A minibinder against a TetR family transcriptional regulator

The surface covered by the binder was a mostly helical face of a TetR family transcriptional regulator from Pseudomonadota. Tryptophan, methionine and leucine side chains gave it an oily middle, with charged residues around the rim. The binder was a chain of 70 residues with three helices. All structures and binding outcomes here were computed, and none was measured.

Target sequence: MKSPVKPAEPPKKKRARATTAAHDEKRHEIIAACASLFDRVGYHGTSMQMLADEVGLGKPTLYHYFASKGDILYEMHQLHIDAMIGGLQGDAQHGDAQPVELLESACASTLREIALHPGYVRAFMDHYAELEDKQRAEMRHRRREYFTRITNIIRDGIAKGHFREMDPELATLTFVGMCNWAYKWYPRMADEVPPEKMAKSMCQILLDGFNKR

Starting binder: MDELDRLLELALFDFLEFVQDQGDDIGFDLSPEEMPEIMRLYRRFNRRMIRFFVSLDGDDFDEFLEFFRR

A model of the two together, with the target as the first chain:
Amino acid sequence: MKSPVKPAEPPKKKRARATTAAHDEKRHEIIAACASLFDRVGYHGTSMQMLADEVGLGKPTLYHYFASKGDILYEMHQLHIDAMIGGLQGDAQHGDAQPVELLESACASTLREIALHPGYVRAFMDHYAELEDKQRAEMRHRRREYFTRITNIIRDGIAKGHFREMDPELATLTFVGMCNWAYKWYPRMADEVPPEKMAKSMCQILLDGFNKR
Amino acid sequence: MDELDRLLELALFDFLEFVQDQGDDIGFDLSPEEMPEIMRLYRRFNRRMIRFFVSLDGDDFDEFLEFFRR
């Protein structure tokens, strides 16, 4: 029994080697190809060699960008949660957004991600357990951050009299659950009902149950 | 719509498992006392979503129903 498991190149040099814009563009191409492979052959059926073949790179060049498919899976998780949290910040920075508008934007961001990057969203929803322990712990923190931001929006809606009195964390779990659960059915409809229109309709339905009466 | 009602109840089970998993992923422990409110909101949400999809053409409605038949 032998085998140090480390790759031939030191990992830290990967982060310092390319111009930021060109490097990021190639990373996105690799991540998208990897998501397509996960969809076609599953996470465990995907290899770095298959990915190298898919993107037309030599394996050493691919390892310059990512040390493992697990690191690519983690990047998919980061891209999705960044889009979700970023959607909240963009609308909130306008100063006049009301709790209903902020929740509609959050739902729209989820549906937009489902429509544009269904592989990333499936990885986020279905492959969380495949993350390495440290990556999974960090992603748990990021998921909790998103949950807390939605809870604060709902709490603000209750305080302003827009929403009825309710347990804000339970309302958050219900809201986030309904939005995220759409990953199972919305891809079939995304061509016919755009994310913004679907989010508006879903939020009208869901928030009618929250509204002060 | 007896078949739709049955499909909605099966989807309720799937949704509750999903919500519990989402809570577990962030360390939120969903208590048995909290389940009935989630169930009421879910059932109300799905009935209203069906009305929305019925307002679309029939192909969209059939696609929505196929999700519940899985």

Each round edited the incumbent, the best design so far, and was judged against it. Residues numbered above 100 belong to the target, and the rest to the binder.

Round 1 made Phe52→Tyr in the binder's second helix, and the calculation favored it. Both rings lay against the target's Met198 and Ser201. Elsewhere, small adjustments included a new hydrogen bond from binder Tyr42 to Trp181. A hydroxyl may suit this partly polar spot, but it formed no bond of its own, so the contacts did not clearly explain the gain. Tyr52 entered the incumbent.

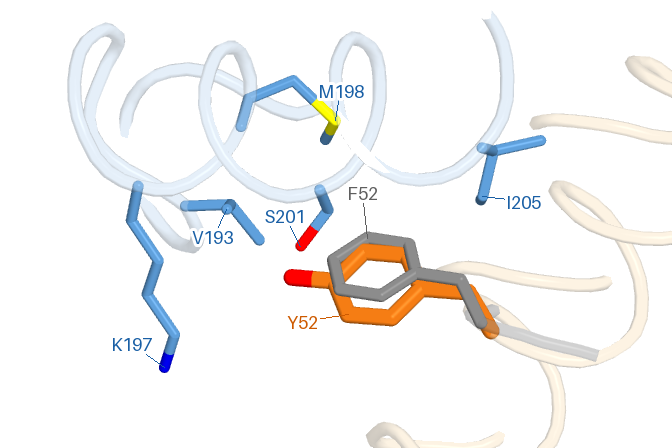
Phe52→Tyr beside Met198, Ser201 and Ile205, with the old side chain in gray, the new one in orange and target residues in blue. Here and below, any dashes link polar atoms that lie close in one sampled model; the discussion ignores those that don't recur across predictions.

Round 2 tried Ile26→Leu in the first helix, which was strongly disfavored. Isoleucine had packed against the target's Arg143, Arg144 and Phe147, with a backbone hydrogen bond to Arg144. The leucine design could not be placed on the target with confidence, leaving no reliable contacts to explain why so modest a change cost so much. Ile26 stayed.

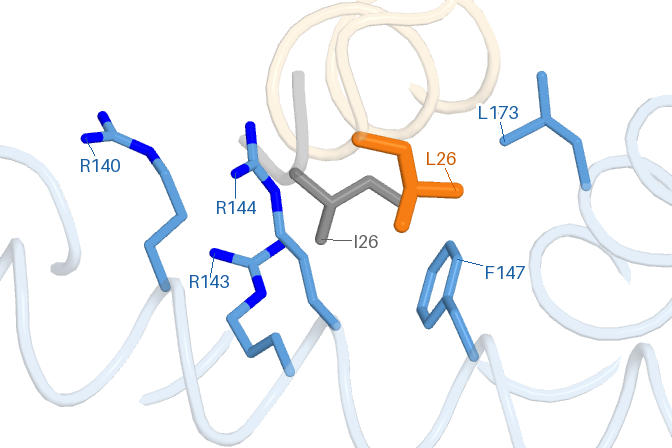
Ile26→Leu with the target's Arg143, Arg144 and Phe147.

In round 3, Arg48→Gly in the second helix was favored by the calculation. Arginine had rested on the target's Ile205 and formed a salt bridge with Asp208. Glycine only grazed Ile205, and binder Met49 lost its contact there too. These losses did not account for an improvement, though they suggested that the salt bridge was dispensable, as exposed ion pairs often are. Gly48 was carried forward.

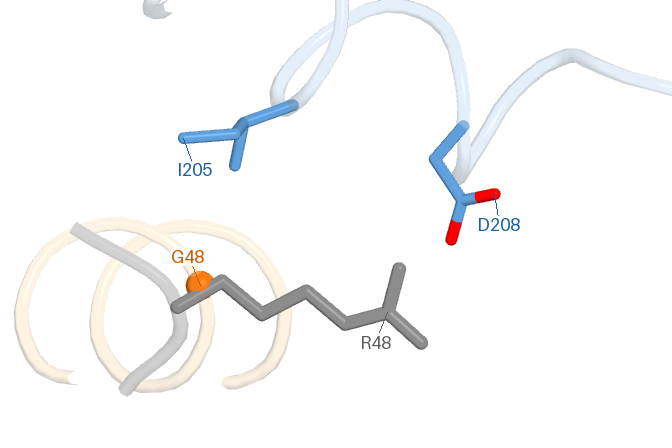
Arg48→Gly near the target's Ile205 and Asp208.

Round 4 brought Phe45→Trp, also in the second helix, and was disfavored. Phenylalanine had sat among the target's Met178, Met202, Ile205 and Leu206. Tryptophan reached Trp185 but gave up Met202, so the larger ring may have seated less well in this version of the binder. The incumbent was unchanged.

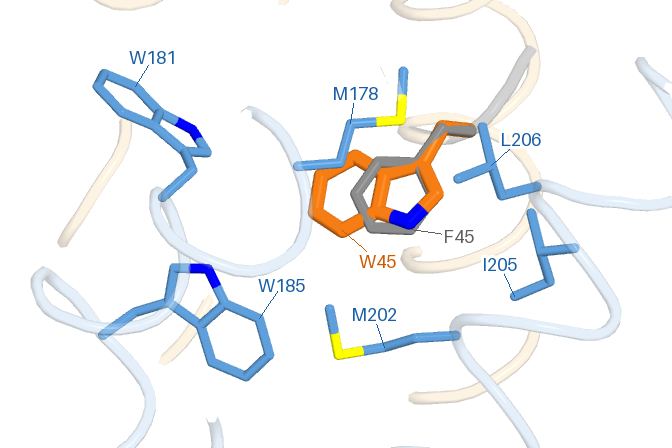
Phe45→Trp among the target's Met178, Trp185, Met202, Ile205 and Leu206.

Round 5 reversed a charge in the third helix with Glu63→Lys, and the calculation was essentially indifferent. Glutamate had just brushed the target's Arg188 and Met189, whereas lysine packed on Arg188 and paired with Glu192. Binder Glu66 gained a salt bridge to Arg188, but Asp59 came close to the like charge of Glu192. The new ion pairs brought no net predicted benefit, and the edit was set aside.

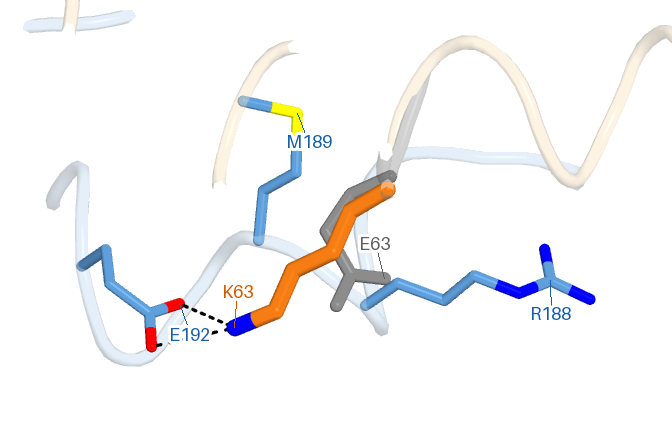
Glu63→Lys beside the target's Arg188, Met189 and Glu192.

Round 6 combined Phe15→Asn, Val19→Leu, Phe28→Ile and Tyr52→Asp, a set the calculation disfavored. In the first helix, Asn15 kept the target's Trp181 but lost Gly177 and Met178, while Leu19 stayed on Leu173. In the following loop, Ile28 traded Glu169 and Leu173 for Phe147. Asp52 lost Met198 and scarcely reached Ser201 and Ile205. Removing three aromatic rings plausibly left oily surface poorly covered, but no single edit could be blamed. None was kept.

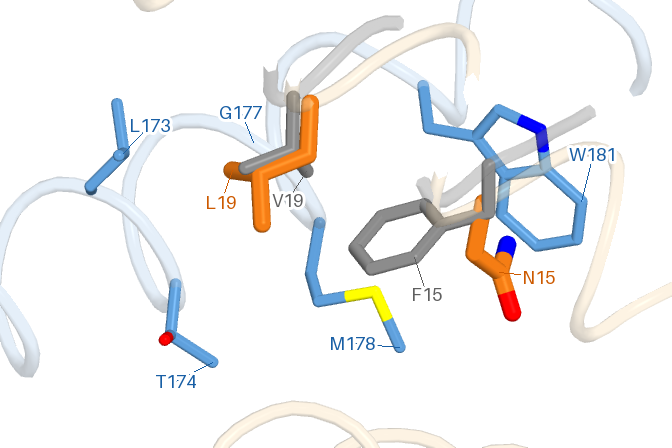
Phe15→Asn and Val19→Leu with the target's Leu173, Gly177, Met178 and Trp181.

Round 7 paired Val19→Thr with Asp25→Gln, both in the first helix, and the pair was favored. Threonine, close to valine in shape, still packed on the target's Leu173. Aspartate had touched Tyr128 and formed a salt bridge with Arg143. Glutamine kept the packing, hydrogen-bonded to Arg143 and added a backbone hydrogen bond with Tyr128. The longer, neutral side chain may have fitted this polar edge better, although the two edits were not separated. Both joined the incumbent.

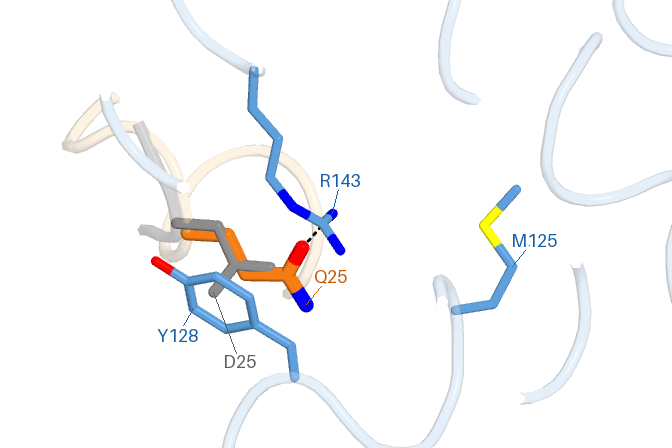
Asp25→Gln beside the target's Met125, Tyr128 and Arg143.

Round 8 introduced Phe18→Tyr, Ile38→Leu, Phe53→Leu and Phe67→Tyr, and was heavily disfavored. Phe18, in the first helix, had lain against the target's Met125, Asn180, Trp181 and Tyr183, but tyrosine only skimmed Met125 and Asn180. In the second helix, Leu38 held on to Leu170, while Leu53 kept Trp185 and Met189 but lost Met198. In the third, Tyr67 lost Trp185 and loosened from Lys184. The site around position 18 may have had no room for a hydroxyl, though packing had weakened in several places at once. All four edits were dropped.

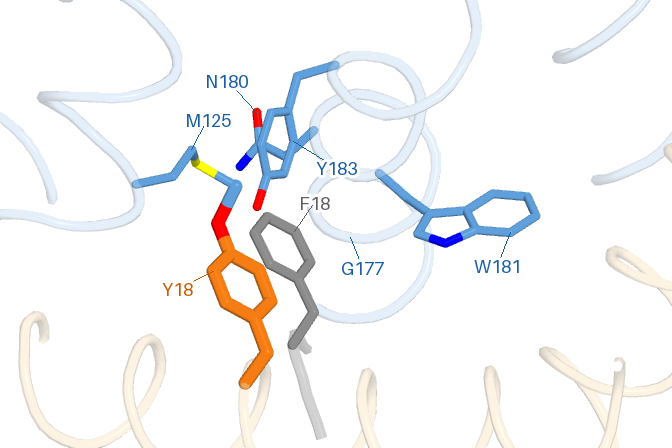
Phe18→Tyr with the target's Met125, Asn180, Trp181 and Tyr183.

Round 9 made Phe15→Leu, Phe45→Trp, Glu63→Lys and Phe67→Thr, and the calculation favored the combination. Leu15 kept only the target's Trp181, while binder Phe18 and Thr19 took up contact with Gly177. This time Trp45 retained all of phenylalanine's partners, added Trp181 and hydrogen-bonded to the backbone of Met202. Lys63 packed on Arg188 and Met189 and paired with Glu192. Thr67 preserved the packing on Lys184 and Trp185 and added a hydrogen bond to the Lys184 backbone.

Alone, Trp45 had been disfavored and Lys63 neutral. Smaller residues at 15 and 67 perhaps let the tryptophan settle differently, or they may have supplied the gain themselves. All four were carried forward.

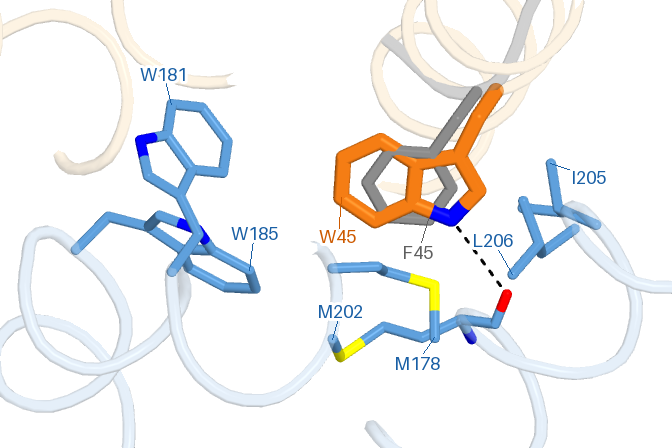
Phe45→Trp with the target's Met178, Trp181, Met202, Ile205 and Leu206.

In round 10, Arg40→Glu, Arg44→Thr, Met49→Leu and Thr67→Tyr were together strongly disfavored. Position 40 had no lasting target contact either way. Arg44, in the second helix, had hydrogen-bonded to the target's Ile205 backbone and packed on Asp208 and Gly209, all of which threonine lost. Leu49 left Met202 and Ile205 for Trp185. Tyr67 hydrogen-bonded to Lys184 but, as in round 8, lacked the Trp185 contact. The damage may have been shared among these sites, and the incumbent stood.

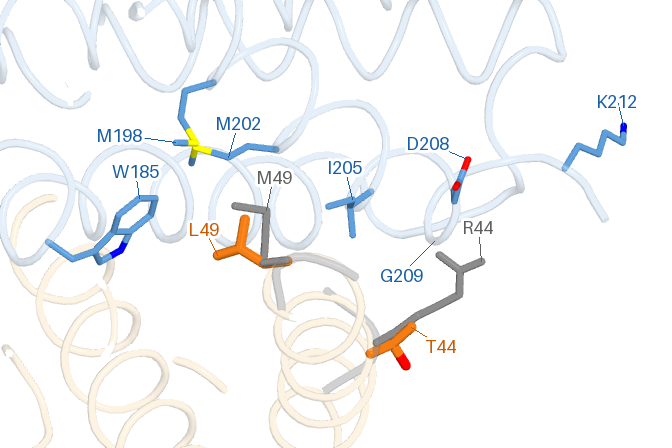
Met49→Leu and Arg44→Thr near the target's Trp185, Met202, Ile205, Asp208 and Gly209.

Round 11 joined Ile26→Leu to Met49→Phe and was disfavored by the calculation. Here Leu26 reproduced isoleucine's contacts with the target's Arg143, Arg144 and Phe147, so leucine could be accommodated, although binder Phe18 slipped off Met125 and Phe28 off Leu173. Phe49 kept Met202 and gained Trp185 and Met198, but lost Ile205. A rigid ring may have fitted less well than flexible methionine, but either edit could have been responsible. Neither was retained.

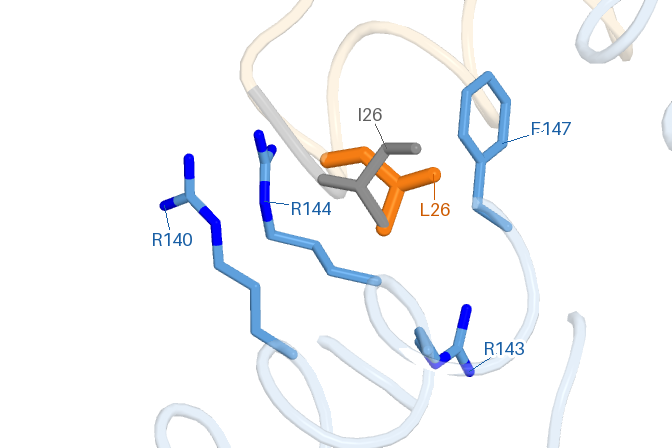
Ile26→Leu beside the target's Arg140, Arg143, Arg144 and Phe147.

Round 12 tested Asp14→Phe, Phe18→Trp, Gln25→Glu and Leu56→Val, which the calculation disfavored by a wide margin. Asp14, in the first helix, had formed a hydrogen bond with the target's Trp181 and a salt bridge with Lys184, whereas phenylalanine merely packed on Trp181. Trp18 bonded to the Gly177 backbone but lost Met125 and Tyr183. Glu25 restored a salt bridge to Arg143, and the loop residue Val56 lost leucine's already faint contacts. The changes at 14 and 18 seemed the likeliest causes, though neither was isolated. The set was discarded.

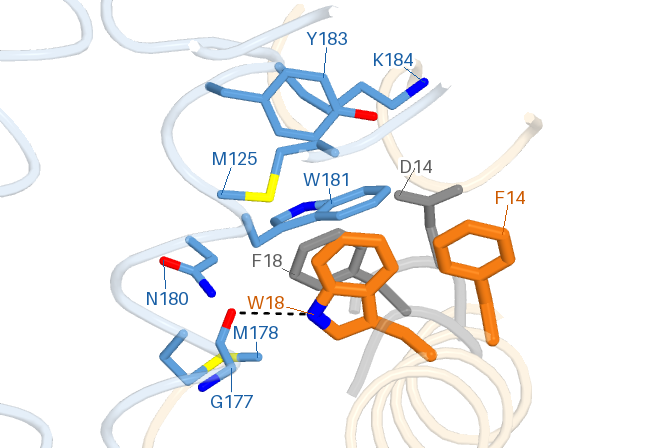
Phe18→Trp and Asp14→Phe with the target's Met125, Gly177, Trp181, Tyr183 and Lys184.

Round 13 comprised Ile26→Asp, Tyr42→Gln, Asp60→Arg and Phe68→Ser, and was strongly disfavored. Asp26 formed a salt bridge with the target's Arg143 and still touched Phe147, but lost Arg144. In the second helix, Gln42 gave up tyrosine's hydrogen bonds to the backbones of Thr174 and Met178. In the third, Arg60 turned a repulsion with Glu192 into a salt bridge, while Ser68 no longer reached Trp181. The added ion pairs apparently could not repay the lost packing and hydrogen bonds. Nothing was kept.

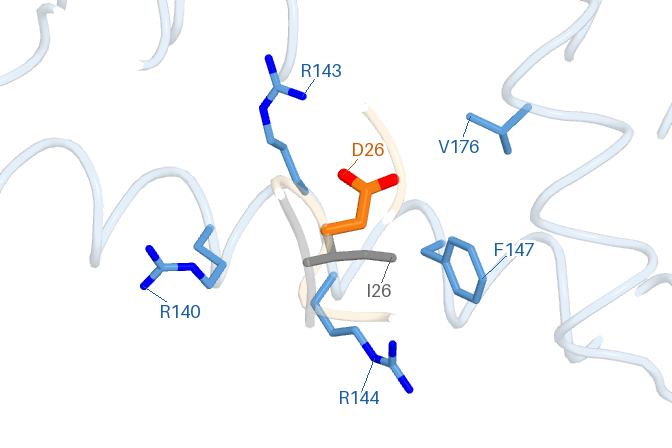
Ile26→Asp with the target's Arg143, Arg144 and Phe147.

Round 14 put Glu37→Gln alongside Met49→Phe, both in the second helix, and the result was disfavored. Gln37 remained on the target's Leu170 but lost the salt bridge to Arg164. Phe49 again exchanged Ile205 for Trp185 and Met198. Its presence in two disfavored designs cast suspicion on it, although the lost ion pair could also have mattered. The incumbent held.

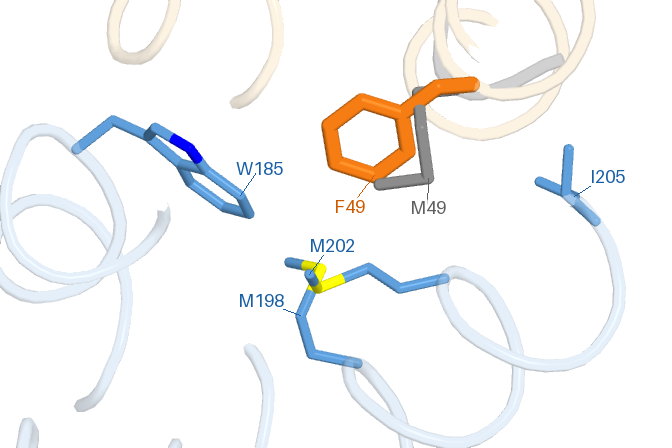
Met49→Phe among the target's Trp185, Met198, Met202 and Ile205.

Round 15 made Arg44→Asn and Trp45→Phe, and was neither favored nor disfavored. Asn44 had only a glancing contact with the target's Ile205. Phe45 kept Met178, Met202, Ile205 and Leu206, losing Trp181 and the backbone hydrogen bond. Elsewhere, binder Tyr52 bonded to Ser201 and Lys63 to the Arg188 backbone, which may have compensated. Neither Arg44 nor Trp45 therefore looked essential, but the incumbent was retained.

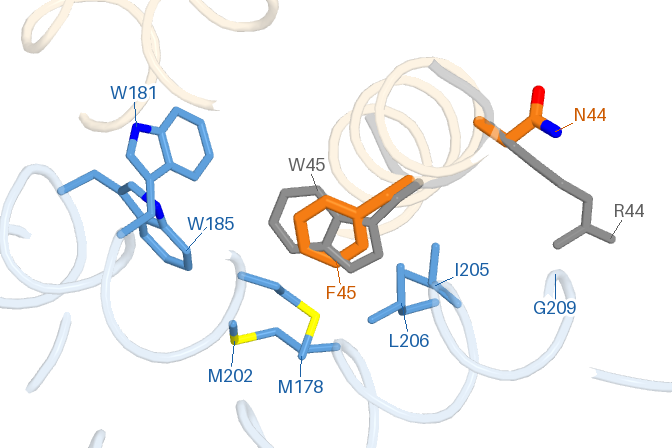
Trp45→Phe and Arg44→Asn near the target's Met178, Trp181, Met202, Ile205 and Gly209.

The best design overall came from round 9 and carried Phe15→Leu, Val19→Thr, Asp25→Gln, Phe45→Trp, Arg48→Gly, Phe52→Tyr, Glu63→Lys and Phe67→Thr. The calculation strongly favored it over the start, and its interface was predicted with confidence.

Final binder: MDELDRLLELALFDLLEFTQDQGDQIGFDLSPEEMPEIMRLYRRWNRGMIRYFVSLDGDDFDKFLETFRR

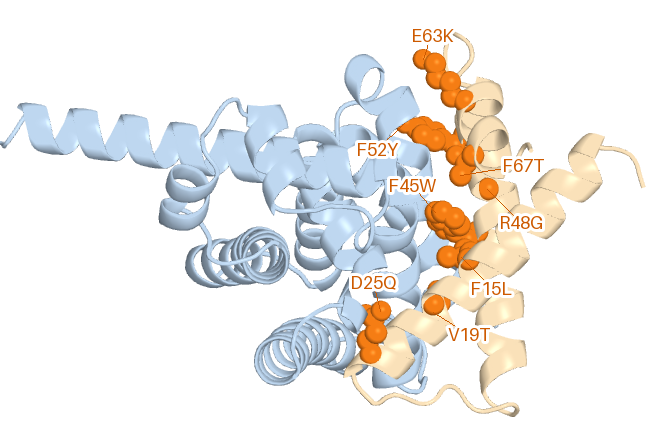
The whole final complex, with the target in pale blue, the binder in pale orange and side chains that differ from the start as orange spheres.

For this target, the predictions favored well-fitted hydrophobic cover of the middle of the face. That meant Phe18 between the target's Trp181 and Tyr183, Ile26 against Arg144 and Phe147, phenylalanine or tryptophan at 45 by Met178 and Leu206, and flexible Met49 on Met202 and Ile205. Tyr52 and Phe53 covered Met198, and Phe68 leaned on Trp181. Favored designs also had polar groups with specific partners: Asp14 with Trp181 and Lys184, Gln25 with Arg143, Glu37 with Arg164, and Tyr42 and Thr67 with the target backbone. Only the preferences for Ile26, Gly48 and Tyr52 rested on single edits that improved on or fell short of the incumbent without later contradiction, and most others came from grouped edits.

The predictions argued against larger rings at 18 and 49, tyrosine at 67, replacing Ile26, and swapping several packing residues for polar ones. They also gave little reason to chase salt bridges at the rim, since adding one at 63 made no difference alone and removing the one at 48 improved predicted binding.